# Mutating an antibody Fv against ribosomal protein uL23

The starting design is an antibody Fv modelled against a site of helices and loops on large ribosomal subunit protein uL23 from Phycisphaeraceae. Every structure and outcome described here is a model's prediction, not an experimental finding.

Target: MLDATQIIKRPIITEKTTWEAGSRNRYAFEIHKDATKPQVAASIAKLYGVRVESVATMNRKGEAKRNRYGTTTTPTVKRAIVQLHAEDSIDLY

Starting design: VH: QVQLQQPGAELVKPGTSMKLSCKASGYTFKSYSFHWVKQRPGQGLEWIGMIKYSNGLTKYNENFKSKATLTVDKSSSTAYMQFSSLTSEDSAVYYCVRGGPILYPPGEPFPYWGQGTTLTVSS VL: DIVLTQSPASLAVSLGQRATISCRASESVTLFGEQLLHWYQQKPGQPPKLLIFRASNLASGIPVRFSGSGSRTDFTLTINPVEADDVATYYCHQSAPDSDTFGSGTKLEIK

Predicted structure:
């Protein structure tokens, strides 16, 4: 059984995700490949003490990388977009 | 400047209920938590619990779940800790604490401390 | 709960020398690549003062002679050089999501 720190791997911090956090109360996380939407919602609620309104999950394809022997592809990354209750927020700054 | 104002001392009789206050000012963050910390004379620090200002969510140290109730009043930016049925073991300094901004992980350090309320429970 | 074991319980160090204080956690305090382990100084009659957060980051207004290191379960606070103003009790604190805990403290004295 995966605990919350195994389900939520890290926040994803970019210019776009930071804007969505401040403007839309939406937060992006890298999650375990086998994590379900309910597991993500429960884990975020536990880790940050917030009420989760919805979760969307998606897989992101790995990037091709070059080295002196050829091209490799990084692993596929599962991520979640978490919408919080309007009265709640997470400080990512 | 973040400031946490606590009354300096309270003297109460055993068996009574008591509510300690902590008024906060100078905030610049969207979300924050109030924490409470107990320190008996000559002893170390014990975390009592936390209350999230925005939604009233609480976490408690198991040793304090039956002793303390945390609340907040958003209109006055005041956190409260209410004791049930005080005993002499509750005599201590109680610090109101607020975490700093959390950039990534939950689990904040404590840069902001009140001066503490010295609670004396005496018959 | 994560138990924090500080050593030594008390420490006497000559002015100008190095003081080293250890904190060991019963399980890892790493979350999202950050060490959720912090250090405080407390002088009698005062609240604790944050020195180091997330293992190695110097808090605002704290002299550079304070430094922190470590990861996962083993952490160190270093004071170098020790000055008279450093006579105090030092606490480690872990802030992992389930609950907060403090070490038992280390008293620093000048010998």

Binder residues are marked HC (heavy chain) or LC (light chain) and numbered sequentially along each chain; unmarked residues are the target's. In CDR-H2, HC Lys52 hydrogen-bonds to the Tyr48 backbone, and HC Asn55 to the Gly49 backbone and Asp88. CDR-H3 lies against Pro11, Ile13, Leu47, Tyr48, Leu92 and Tyr93. CDR-L1 covers Thr5 and Ile8 through Pro11, while CDR-L3 meets Lys46 and Leu47. This design is the first lead.

Trial 1. HC Leu57→Asn/HC Pro101→Ile replaces a leucine resting on Gly49 and a proline grazing Tyr93. If the binder takes these mutations, its complex is predicted to form less readily than the starting one. No reliable pose emerges. Proline restricts the backbone, so its removal may loosen CDR-H3.

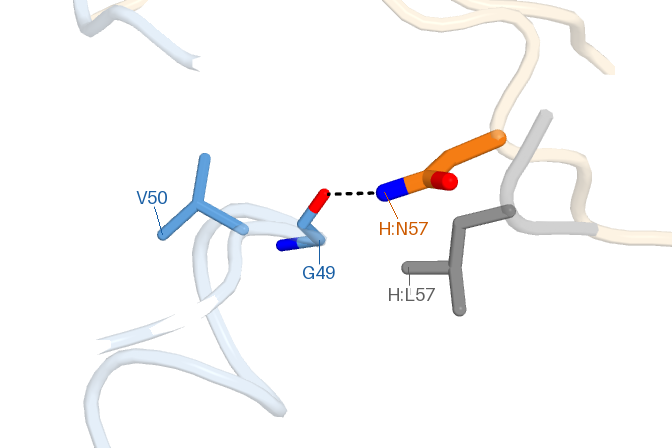
HC Leu57→Asn near Gly49 and Val50, with the old side chain gray, the new one orange and target residues blue. In every panel, a dashed line is a polar contact in that particular model; the text counts only contacts that most of the models share.

Trial 2. HC Ser54→Trp/HC Tyr104→Gly alters a serine at the edge of Glu87 and Asp88 and a ring lying against Pro11 and Ile13. The variant is predicted to engage the target less strongly than the current lead, and its placement is uncertain. Glycine forfeits the ring's nonpolar surface, and tryptophan may crowd the acidic loop.

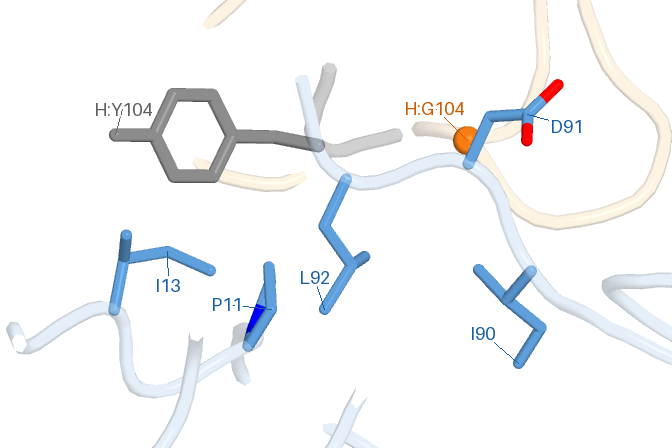
HC Tyr104→Gly on the earlier pose, with Pro11, Ile13 and Leu92.

Trial 3. HC Ser54→Asn/HC Asn55→Trp/HC Pro106→Val/LC Phe32→Glu changes that serine, the asparagine bridging Gly49 and Asp88, a proline against Leu47 and Tyr48, and a ring spanning Ile8 through Pro11. Against the current lead, predicted binding is weaker. The model cannot place the variant securely, and with three anchors disturbed together, none can be singled out.

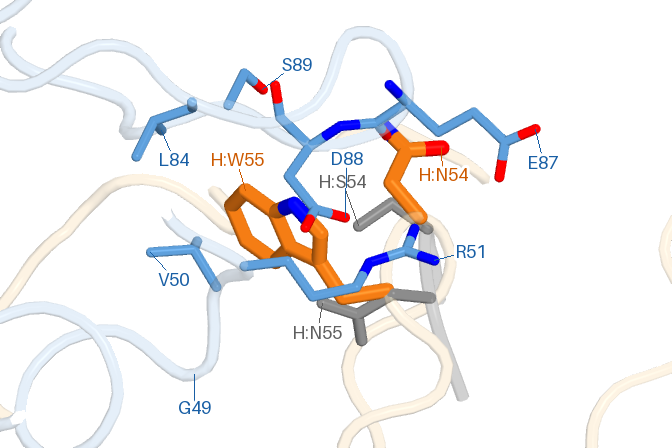
HC Asn55→Trp/HC Ser54→Asn on the earlier pose, with Gly49, Arg51 and Asp88.

Trial 4. HC Leu103→Val/LC Phe32→Ser shrinks the side chains covering Leu92 and Tyr93 and the stretch from Ile8 to Pro11, respectively. Incorporating the pair is expected to reduce affinity. No dependable arrangement is found, plausibly because serine cannot bury the surface that a phenyl ring does.

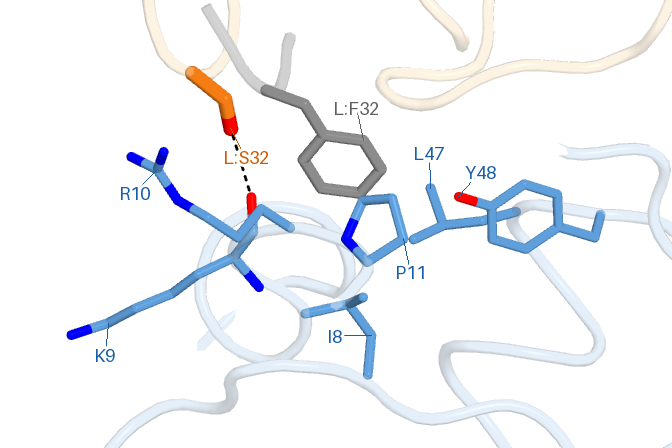
LC Phe32→Ser beside Ile8, Lys9, Arg10 and Pro11.

Trial 5. HC Lys30→Ser/HC Ile102→Leu/HC Leu103→Gly/LC Asp98→Tyr changes two residues that brush Asp91, the leucine against Leu92 and Tyr93, and an aspartate salt-bridged to Lys46. With these mutations, the complex is predicted to form about as readily, so the current lead stays. The new HC residues make little or no contact, but LC Tyr98 lies against Lys46 and hydrogen-bonds to Asp3 and the Ala4 and Thr5 backbone. These gains may offset the losses.

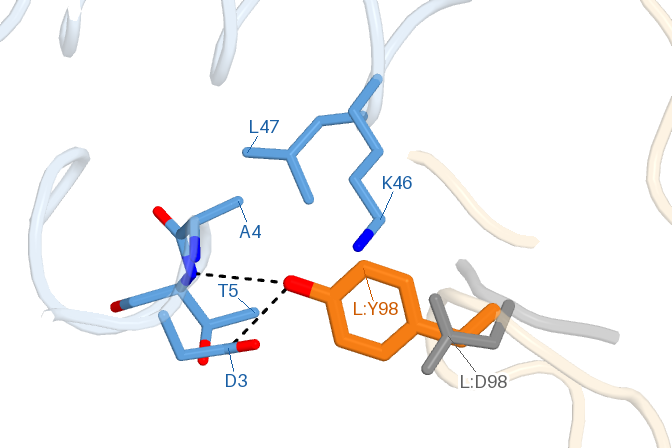
LC Asp98→Tyr with Asp3, Ala4, Thr5 and Lys46.

Trial 6. HC Leu103→Lys/HC Pro106→Leu replaces CDR-H3's contacts with Leu92 and Tyr93 and with Leu47 and Tyr48. The variant is modelled as engaging less strongly than the current lead, with no well-defined pose. Since HC position 103 accepted glycine in trial 5, the added charge or missing proline seems likelier to matter than the lost leucine.

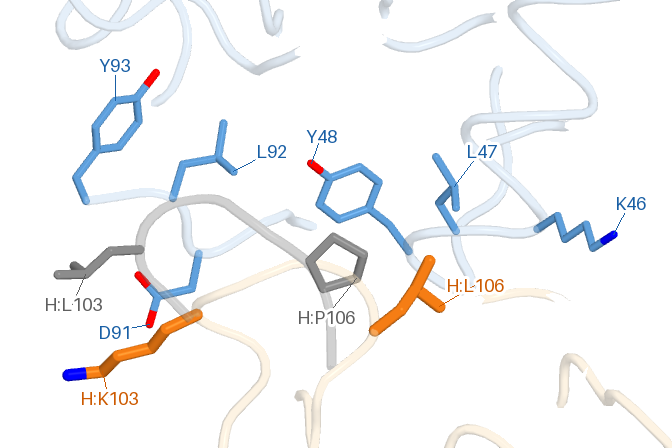
HC Leu103→Lys/HC Pro106→Leu with Leu47, Tyr48, Leu92 and Tyr93.

Trial 7. HC Lys30→Leu/HC Ser54→Lys/HC Tyr104→Trp/HC Pro106→Val alters two light contacts with the loop from Glu87 to Asp91, plus the residues against Pro11 and Ile13 and against Leu47 and Tyr48. Compared with the current lead, computed binding is weaker. The binding mode is unresolved; a larger ring and a freer backbone may both misshape CDR-H3.

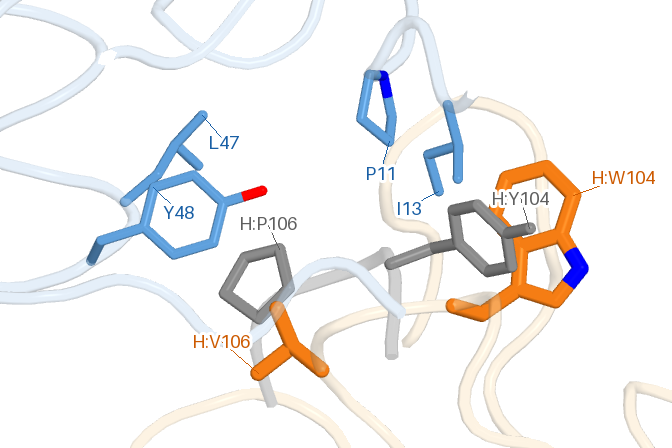
HC Tyr104→Trp/HC Pro106→Val with Pro11, Ile13, Leu47 and Tyr48.

Trial 8. HC Lys52→Tyr/HC Leu57→Asn changes the hydrogen-bond donor to the Tyr48 backbone and the leucine on Gly49. Incorporating both is predicted to leave affinity about the same, and the current lead is kept. HC Tyr52 bonds to the Leu47 backbone and covers Tyr48 and Gly49, while HC Asn57 only skims Ala45. Tolerance of this asparagine casts suspicion on HC Pro101→Ile in trial 1, though the tyrosine may be compensating.

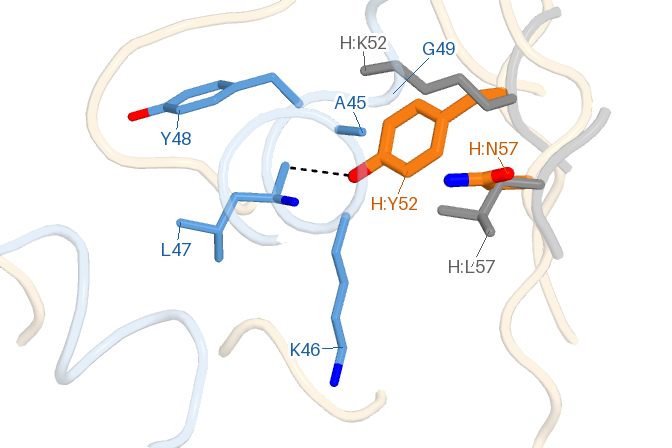
HC Lys52→Tyr/HC Leu57→Asn beside Ala45 through Gly49, with the old binder laid onto the new pose.

Trial 9. HC Lys59→Asp/HC Ile102→Asn replaces residues in slight contact with Lys46 and Asp91, respectively. If the binder carries both, its complex is expected to form less readily. The model settles on no clear pose, which such marginal contacts do not explain.

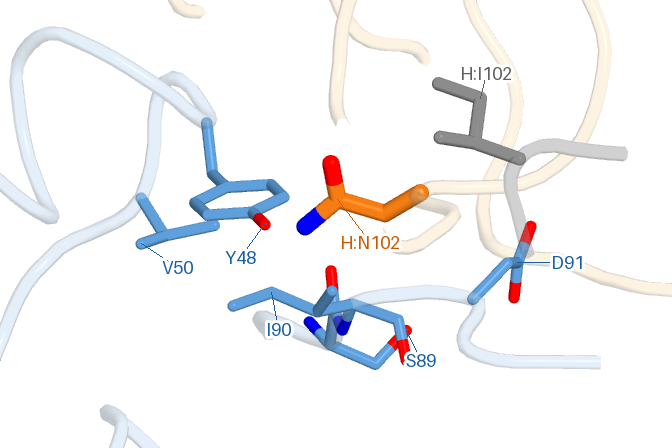
HC Ile102→Asn on the earlier pose, with Tyr48, Val50, Ile90 and Asp91.

Trial 10. HC Lys52→Phe/HC Ser54→Asn exchanges the lysine bonded to the Tyr48 backbone and the serine bordering Glu87 and Asp88. The variant is predicted to engage more strongly and becomes the current lead. HC Phe52 lies on Tyr48 and Gly49, where glycine's lack of a side chain probably leaves room for a ring. HC Asn54 takes over the Asp88 hydrogen bond from HC Asn55, which now bonds to the Ala45 and Val50 backbone. The gain comes despite loss of the Lys46 salt bridge.

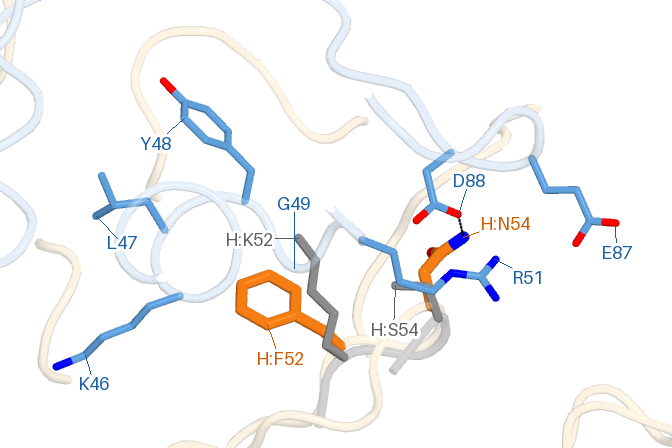
HC Lys52→Phe/HC Ser54→Asn near Tyr48, Gly49 and Asp88, with the old binder laid onto the new pose.

Trial 11. HC Phe52→Lys/HC Tyr104→Phe removes the ring on Tyr48 and Gly49 and the hydroxyl of a tyrosine now against Pro11 and Leu92. Relative to the current lead, predicted binding is weaker. The pose shifts: HC Phe104 also reaches Arg10 and Phe29, and HC Lys52 regains its backbone bond, but HC Asn54 loses Asp88 and HC Asn55 loses its bond to Ala45. The extra packing apparently fails to repay these losses.

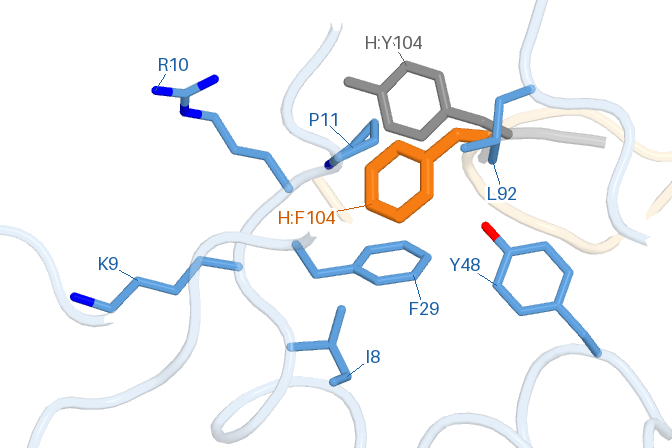
HC Tyr104→Phe with Arg10, Pro11, Phe29 and Leu92.

Trial 12. HC Ile102→Leu/HC Leu103→Tyr/HC Pro106→Phe/LC Pro97→Ile changes two residues now contacting Asp91, the first also touching Tyr48, and two prolines flanking Leu47. Incorporating all four is predicted to reduce affinity sharply. No credible pose remains, perhaps because bulky side chains cannot fit where compact prolines sat.

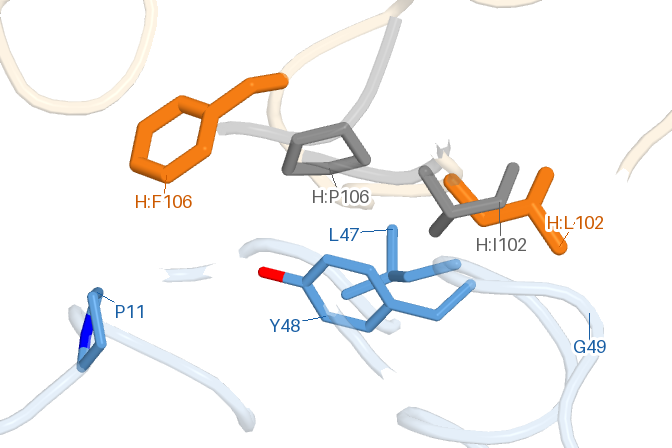
HC Pro106→Phe/HC Ile102→Leu on the earlier pose, with Leu47 and Tyr48.

Trial 13. HC Phe52→Lys/HC Ile102→Leu replaces two residues against Tyr48, the second also backbone-bonded to Asp91. With this pair, the complex is predicted to form about as readily, leaving the current lead in place. HC Leu102 makes only glancing contact and the CDR-H2 bonds lost in trial 11 disappear again, but HC Lys52 bonds to the Tyr48 backbone and the Lys46 salt bridge returns. The two contact networks seem comparable, suggesting that HC Tyr104→Phe contributed to the decline in trial 11.

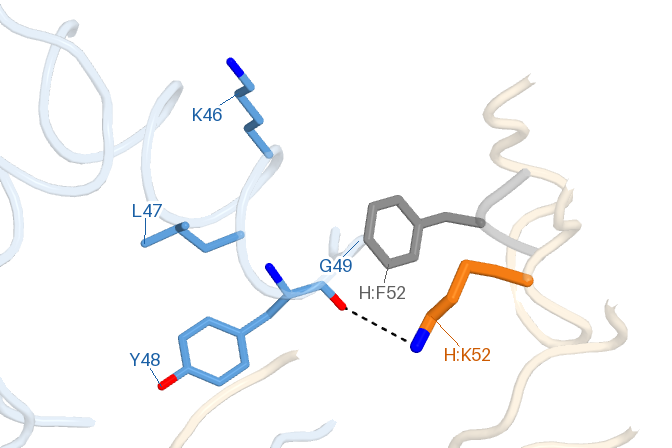
HC Phe52→Lys with Leu47, Tyr48 and Gly49.

Trial 14. HC Asn54→Ala/HC Ile102→Pro changes a hydrogen-bond partner of Asp88 and the isoleucine touching Tyr48 and Asp91. The variant is modelled as engaging far more strongly and becomes the current lead. HC Pro102 nestles among Tyr48, Val50 and Ile90 and keeps the backbone bond to Asp91, whereas HC Ala54 hardly reaches the target. The proline is the likelier source of the gain, filling a hydrophobic patch while stiffening the loop.

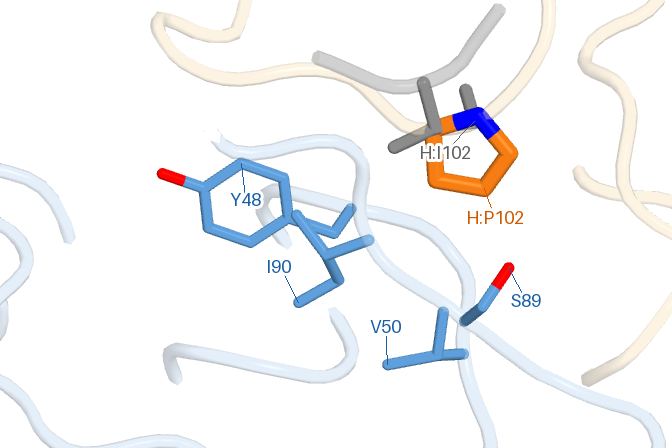
HC Ile102→Pro with Tyr48, Val50 and Ile90.

Trial 15. HC Phe52→Arg/HC Ala54→Ser/HC Pro102→Glu/HC Pro106→Tyr replaces three residues surrounding Tyr48 and the alanine near Asp88. Against the current lead, predicted binding is far weaker. The variant cannot be positioned with any certainty. Burying glutamate beside Val50 and Ile90 would be costly, though the other mutations may contribute.

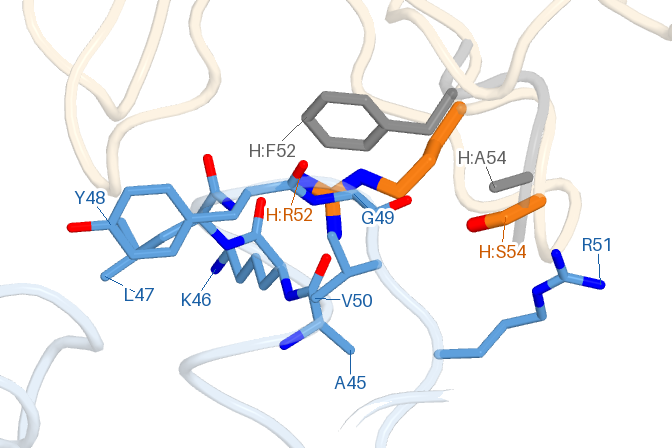
HC Phe52→Arg/HC Ala54→Ser on the earlier pose, with Tyr48, Gly49 and Arg51.

Trial 16. HC Phe29→Tyr/HC Ala54→Ser/HC Leu103→Ser/LC Gly33→Asp alters the alanine near Asp88, the leucine against Asp91, and two residues lacking stable contact, HC Phe29 and LC Gly33. Incorporating them is expected to boost affinity, and the variant becomes the current lead. LC Asp33 forms a salt bridge with Arg10, HC Ser54 hydrogen-bonds to Asp88, and HC Ser103 stays against Asp91; HC Tyr29 remains out of contact. Better matching of polar groups probably explains the gain.

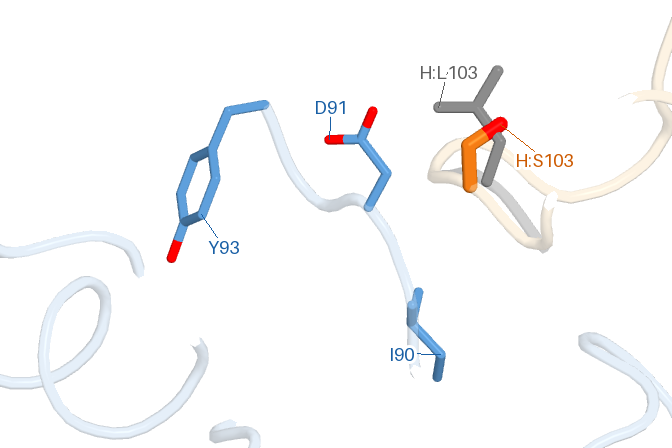
HC Leu103→Ser with Ile90, Asp91 and Tyr93.

Trial 17. HC Pro102→Ile/HC Ser103→Leu restores the starting residues at the Tyr48, Val50 and Ile90 patch and beside Asp91. If the binder reverts in this way, its complex is predicted to form far less readily. Both residues still contact Asp91, but HC Ile102 reaches only Tyr48 within the patch, and HC Ser31 loses a bond to Asp88. Because HC Leu103 was present in trial 14, losing the proline is the more probable cause.

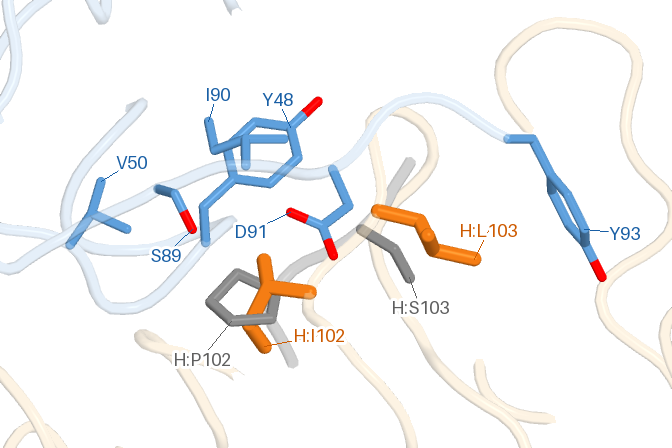
HC Pro102→Ile/HC Ser103→Leu with Tyr48, Val50, Ile90 and Asp91.

Trial 18. HC Phe52→Ile/LC Asp33→Arg replaces the ring on Tyr48 and Gly49 and the salt-bridge partner of Arg10. The variant is predicted to engage far less strongly than the current lead. HC Ile52 merely grazes Gly49, HC Asn55 loses its bond to Ala45, and LC Arg33 finds no lasting partner. Isoleucine offers neither a flat face nor a hydrogen-bond donor, and arginine presumably is repelled by Arg10.

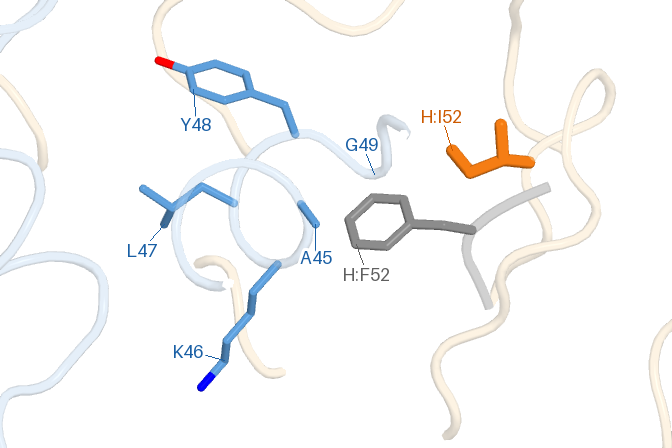
HC Phe52→Ile beside Leu47, Tyr48 and Gly49.

The best design is that of trial 16, which carries HC Phe29→Tyr/HC Lys52→Phe/HC Ile102→Pro/HC Leu103→Ser/LC Gly33→Asp, with HC position 54 back at serine. It is predicted to bind far better than the start, through a confidently modelled interface.

Final design: VH: QVQLQQPGAELVKPGTSMKLSCKASGYTYKSYSFHWVKQRPGQGLEWIGMIFYSNGLTKYNENFKSKATLTVDKSSSTAYMQFSSLTSEDSAVYYCVRGGPPSYPPGEPFPYWGQGTTLTVSS VL: DIVLTQSPASLAVSLGQRATISCRASESVTLFDEQLLHWYQQKPGQPPKLLIFRASNLASGIPVRFSGSGSRTDFTLTINPVEADDVATYYCHQSAPDSDTFGSGTKLEIK

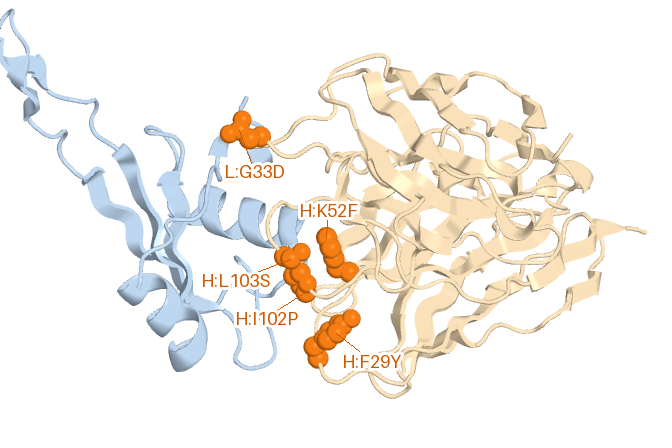
The final complex, with the target pale blue, the binder pale orange and side chains that differ from the start as orange spheres.

The predictions favor a binder that encloses Tyr48 and its nonpolar neighbors. The best-supported feature is proline at HC position 102, against Tyr48, Val50 and Ile90, with a backbone bond to Asp91. HC position 52 suits an aromatic ring over Gly49, although lysine can serve through a backbone bond. Around this core, the predictions favor neutral hydrogen-bonding side chains, with HC Ser31 and HC Ser54 at Asp88 and HC Asn55 at the Ala45 and Val50 backbone, and an acid at LC position 33 facing Arg10. HC position 103 can be small, and the Lys46 salt bridge appears dispensable.

They also favor keeping HC Tyr104 against Pro11 and Leu92, HC Pro106 against Leu47 and Tyr48, and LC Phe32 along Lys9 and Arg10. Every variant replacing one of these fares worse, though always alongside other mutations. With the same caveat, the predictions argue against polar side chains in the Val50 and Ile90 patch, positive charge facing Arg10, and extra bulk where prolines meet Leu47.